Student: A lysine just after a glycine-rich loop stands out in this site on bacterial guanylate kinase.

The target sequence is MKRGFEALKARWTPPDLGALFVVSGPSGTGKTTLLQEAFRSIPGLEFSVSATTRAARAGERDGVDYHYVDHEAFRKMLATGALLEHAEVYGNFYGSPRAPVERAVAEGRSMVLDIDVQGARQVRVAYPEAVSVFILPPSLAAIEQRLRARGLDDDAIIARRIREADEQLAAAGEYDYLIMNDDLASAHTQFQSVFVAELLRRNRRESWVLASRR

The starting minibinder is DEEREEELEDLIEKYKEKVKKAKNMEEAEDLLDEILDEGIAKGFDYRETTYMKMELEKFIYRYFRK

Tutor: That is target K31, which pairs with E57 of the three-helix binder. All effects on binding here are estimated from computed structures, and none has been measured. Each variant carries binder mutations and is compared with the parent, the best design so far.

Student: What does T50K/Y51I/Y61L do?

Tutor: Predicted affinity increases, and this becomes the parent. On helix 3, K50 gains a salt bridge to target D116. I51 keeps the tyrosine's packing against target V89 and Y94 without its hydrogen bonds, while L61 settles against target T32, L35 and Q36. Charge pairing and nonpolar fit may both contribute.

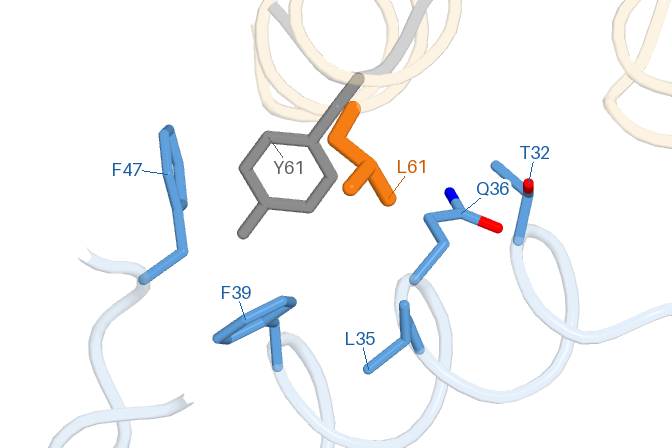
Y61L is shown near target T32, L35, Q36 and F47, with the old side chain gray, the new one orange and target residues blue. The close-ups each come from a single predicted structure, whose polar contacts are dashed; the description keeps to bonds found in a majority of the models.

Student: What about Y46L/I51V/E55Q?

Tutor: The modelled interaction gets weaker, so the parent stays. L46 cannot make the tyrosine's hydrogen bond to target D116, the smaller V51 loses target Y94, and neutral Q55 gives up salt bridges to target R54 and R57. Any of these losses could matter.

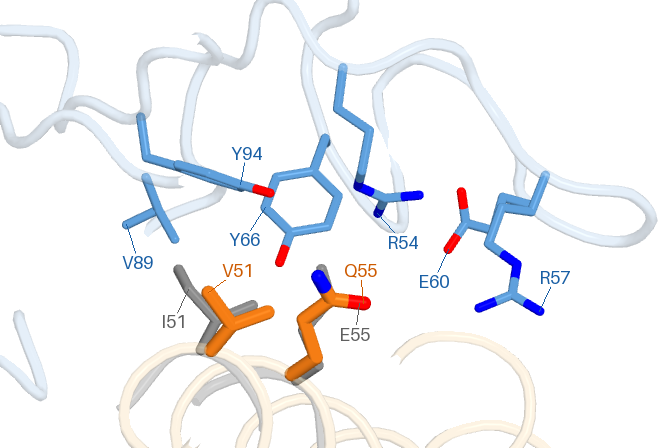
E55Q and I51V are shown with target R54, R57, V89 and Y94.

Student: And R4V/K50M/M54Q?

Tutor: The predicted effect is negative. M50 still touches target D116 but has no charge to pair with it, a plausible cost. Binder position 54 also trades packing on target Y66 and Y94 for contact with I115 and the D116 backbone.

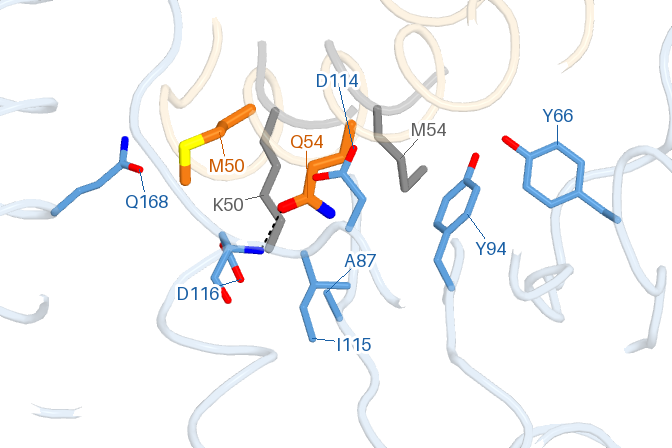
M54Q and K50M appear beside target Y66, Y94, I115 and D116.

Student: How does D30N/D33E/F44Y fare?

Tutor: Predicted affinity is about the same, and the parent is kept. On helix 2, N30 still lies against target R150, and E33 preserves the salt bridge to target R161. Binder residue 44 keeps its backbone hydrogen bond with target R160.

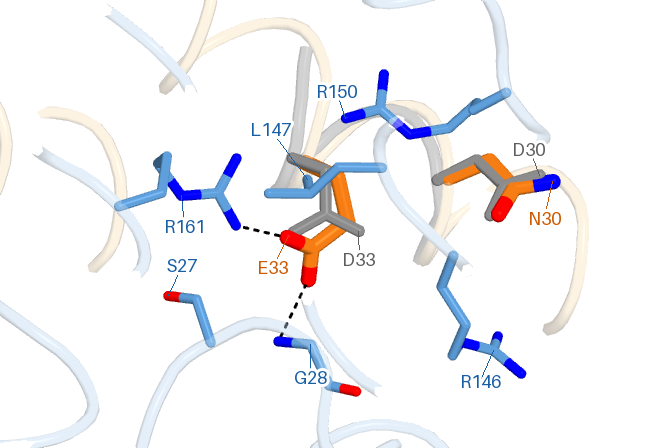
D33E and D30N are drawn with target G28, R150 and R161.

Student: What happens with L8N/E48T/I51L/F64L?

Tutor: Predicted affinity decreases sharply. In the parent, L8 and E48 rest against target Y90, and I51 against target V89 and Y94. Disturbing that patch may be responsible, but the variant cannot be placed reliably on the target, so its contacts are unknown.

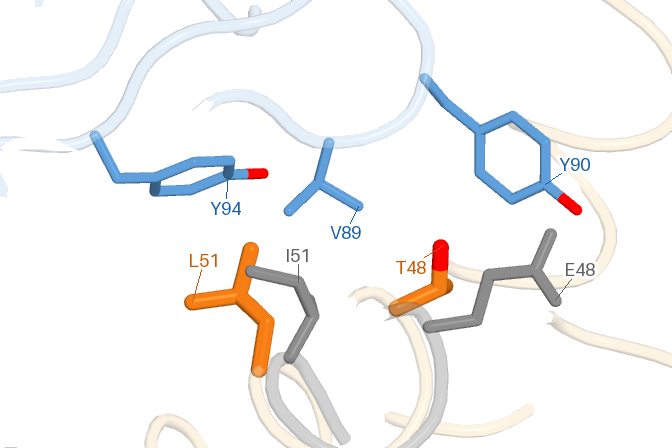
E48T and I51L are shown with target V89, Y90 and Y94.

Student: What about R47E/M54H/E57R/K58H?

Tutor: The modelled interaction gets stronger, making this the new parent. Binder E57 pairs with target K31 but sits near the like-charged D114. Arginine reverses that arrangement, bridging to D114 while keeping a hydrogen bond to target T32. H58 exchanges a hydrogen bond to target S50 for packing on F47, H54 retains target Y66, and E47 stays peripheral. The new pairing and packing may help, though no mutation is tested alone.

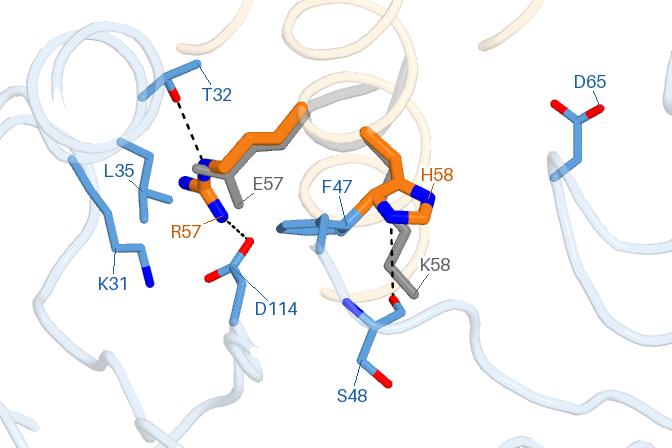
E57R and K58H appear with target K31, T32, F47 and D114.

Student: And D30Y/D33M/T49Y?

Tutor: This is expected to reduce affinity. M33 finds packing on target G28, R146 and L147 but forfeits the aspartate's salt bridges to R146 and R161. Y30 keeps target R150, and Y49 reaches target E164. Extra packing probably fails to replace an acid among these arginines.

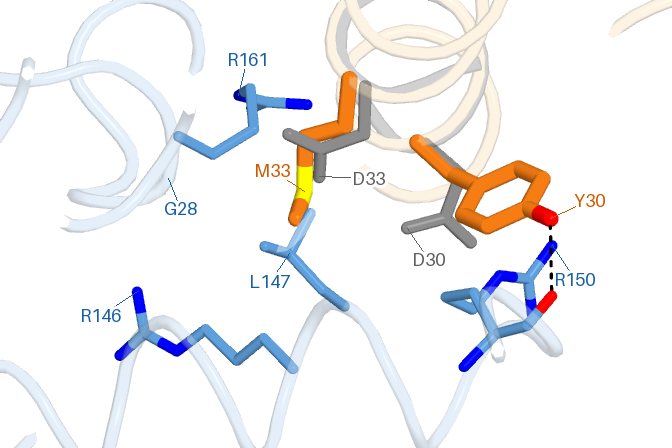
D33M and D30Y are drawn beside target R146, L147, R150 and R161.

Student: What does E9D/F44L/R62Q do?

Tutor: The predicted effect is roughly neutral. D9 preserves the salt bridge to target R57, and L44 the backbone hydrogen bond with target R160. Q62 swaps a salt bridge to target D65 for a hydrogen bond to the V64 backbone, suggesting that bridge is replaceable.

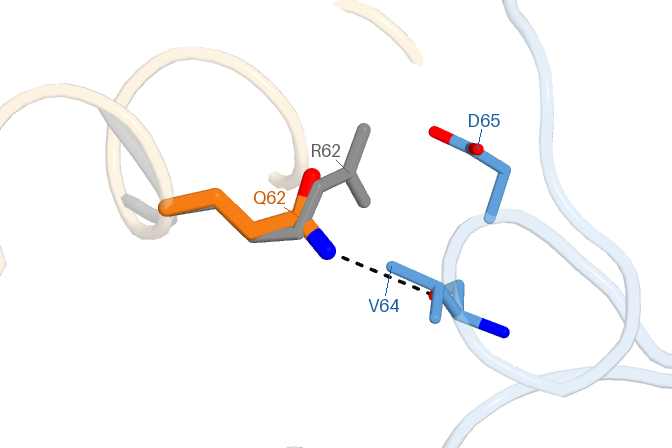
R62Q is shown with target V64 and D65.

Student: How about E5V/D30E/D45E?

Tutor: The modelled interaction hardly changes. V5 lies against target Y90 as the glutamate does, while E30 and E45 only graze target R150 and R160, respectively. The parent's closer contacts there seem dispensable.

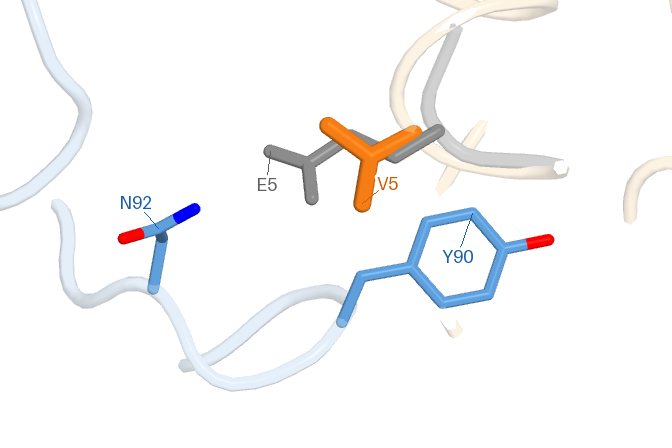
E5V appears beside target Y90 and N92.

Student: And E5D/E9G/D33R/D37Y?

Tutor: The predicted effect is strongly negative. The parent's D33 and D37 together form salt bridges with target R146, R150 and R161. These vanish, and R33 puts a positive charge beside R150, a likely penalty. On helix 1, D5 takes over the bridge to target R57 that G9 loses.

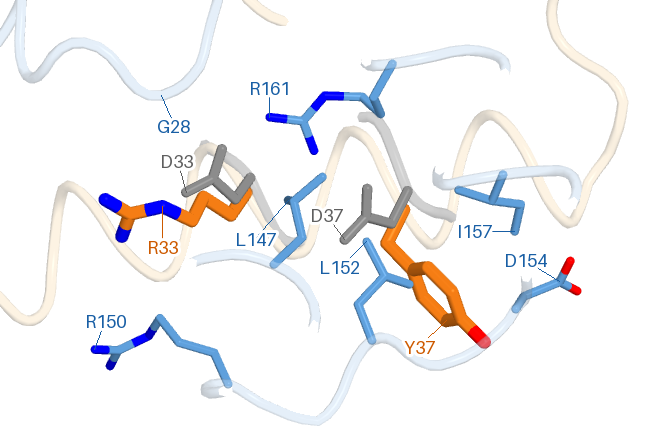
D37Y and D33R are shown with target R150, L152, I157 and R161.

Student: What comes of D33E/D45P/H58K/R65Q?

Tutor: Predicted affinity stays about level. E33 again pairs with target R161, suggesting that either acid serves. K58 keeps the packing on target F47 and adds a hydrogen bond to the D65 backbone, while P45 and Q65 make only faint contact.

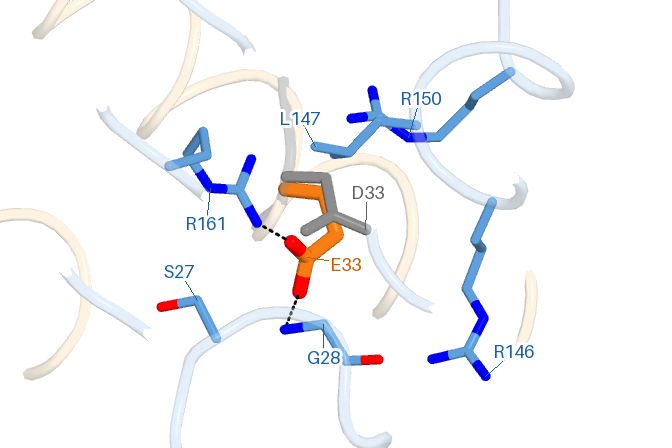
D33E is drawn with target G28, R146, R150 and R161.

Student: What about K16M/E55K/H58F/F64L?

Tutor: Little change in affinity is expected. K55 loses the glutamate's bridges to target R54 and R57 but pairs with target E60, which binder residue 16 releases. This patch carries both charges, which may explain why a reversal is tolerated. K55 still packs against target Y66, and F58 against target F47.

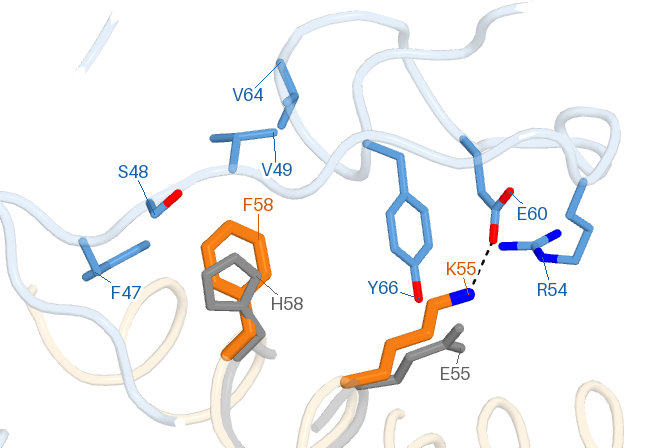
E55K and H58F appear with target F47, R54, E60 and Y66.

Student: How does E9D/E29I/E55M fare?

Tutor: Predicted affinity decreases. Binder E29 hydrogen-bonds to the backbone and side chains of target T32 and T33, which isoleucine can only lean against. M55 keeps target Y66 but pairs with neither charge nearby. Since E9D appears in an earlier neutral variant, these polar losses are the likelier causes.

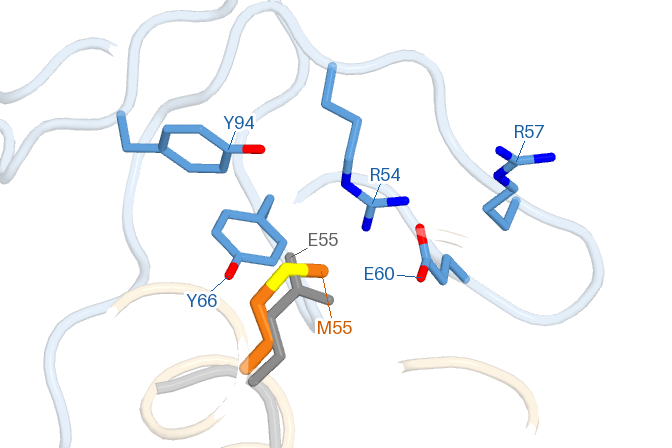
E55M is shown beside target R54, R57, E60 and Y66.

Student: And R4L/I40V/D45E?

Tutor: The modelled interaction is about as strong as before. L4 maintains contact with target Y90, and the shorter V40 keeps target I157 and R160 while losing R161. E45 again gives up a backbone hydrogen bond at no evident cost.

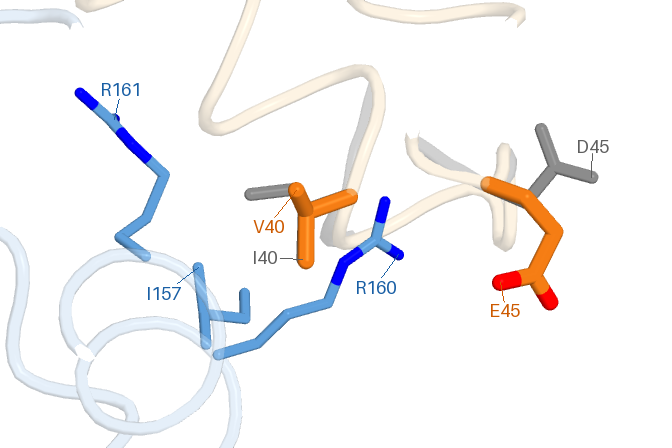
I40V and D45E are drawn with target I157, R160 and R161.

Student: What does E29Q/L36Q/E47S/R57K do?

Tutor: It is expected to reduce affinity. Q29 keeps most of its hydrogen bonds and K57 still pairs with target D114, but both lose a hydrogen bond to the target T32 side chain. Q36 adds bonds to target S27, R161 and E164, perhaps too little to repay taking an amide out of water. S47 stays peripheral, and the contacts single out no cause.

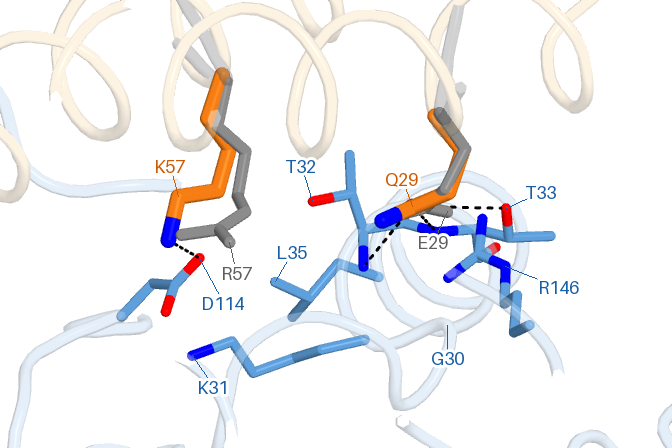
Binder E29Q and R57K appear with target K31, T32, T33 and D114.

Student: What about E47S/E55D/L61R?

Tutor: The modelled interaction gets much weaker. The parent's L61 nestles among target T32, L35, Q36, F39 and F47. Arginine keeps only F47 of these and reaches for target D114. D55 retains its salt bridges but loses packing on target Y66, and S47 changes little, so vacating that largely nonpolar pocket is the leading suspect.

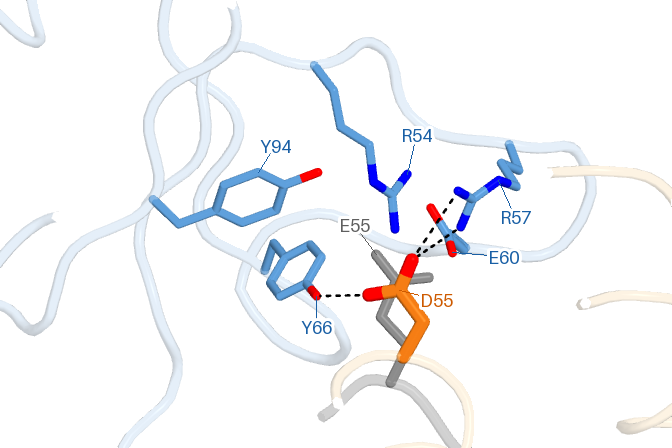
E55D is shown with target R54, R57 and Y66.

Student: And R4A/L36E/Y46D/I60L?

Tutor: Predicted affinity decreases steeply. D46 loses the tyrosine's hydrogen bonds to target D116 and Q168 and its packing on E164. Both new acids find target arginines, yet both also sit near target E164, and D46 near E167, so repulsion may add to the loss. A4 and L60 keep their partners.

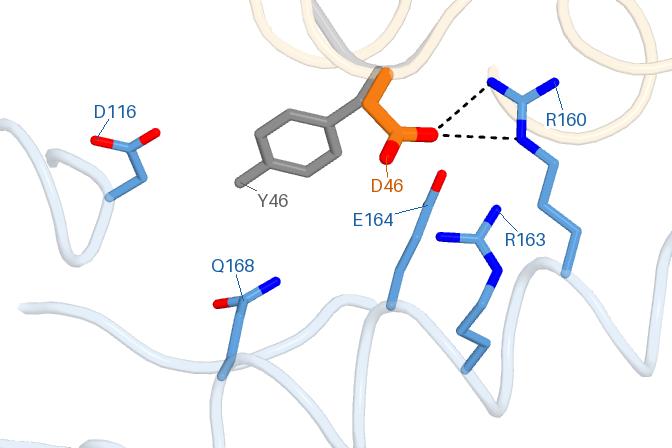
Y46D is drawn with target D116, R160, R163, E164 and Q168.

Student: Which design comes out best overall?

Tutor: The one carrying T50K/Y51I/Y61L and R47E/M54H/E57R/K58H. Its predicted affinity exceeds that of the start, and its interface is modelled with confidence.

Its sequence is DEEREEELEDLIEKYKEKVKKAKNMEEAEDLLDEILDEGIAKGFDYEETKIMKHELRHFILRYFRK

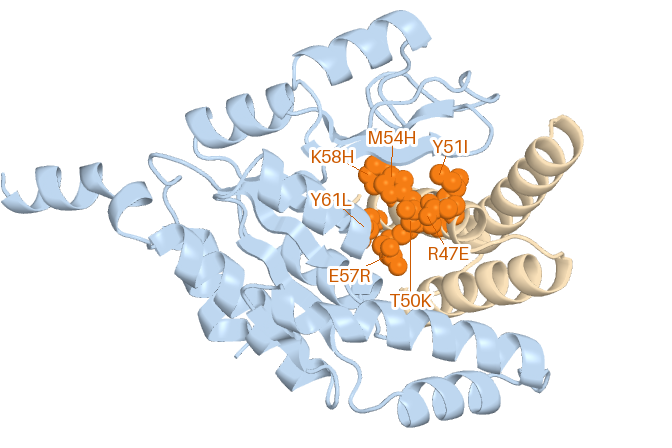
The final complex is shown with the target pale blue, the binder pale orange and side chains that differ from the start as orange spheres.

Student: So what does this target want from a binder?

Tutor: The mutations come in groups, so each preference is an inference. On binder helix 2, the predictions favor acids at 33 and 37 facing target R146, R150 and R161, a glutamate at 29 to hydrogen-bond with target T32 and T33, and leucine at 36.

On helix 3, they favor tyrosine at 46, lysine at 50 for target D116, and arginine at 57 for target D114. Isoleucine at 51 suits target V89 and Y94, and leucine at 61 fills the pocket by target L35, F39 and F47. Binder position 55 seems to suit a long side chain of either charge that also packs against target Y66, while positions 44, 45 and 58 accept some variety.

The predictions argue against removing the helix 2 acids, putting a charge at binder position 61, crowding target E164 with acids, or disturbing several contacts around target Y90 at once. A new salt bridge does not reliably make up for lost packing.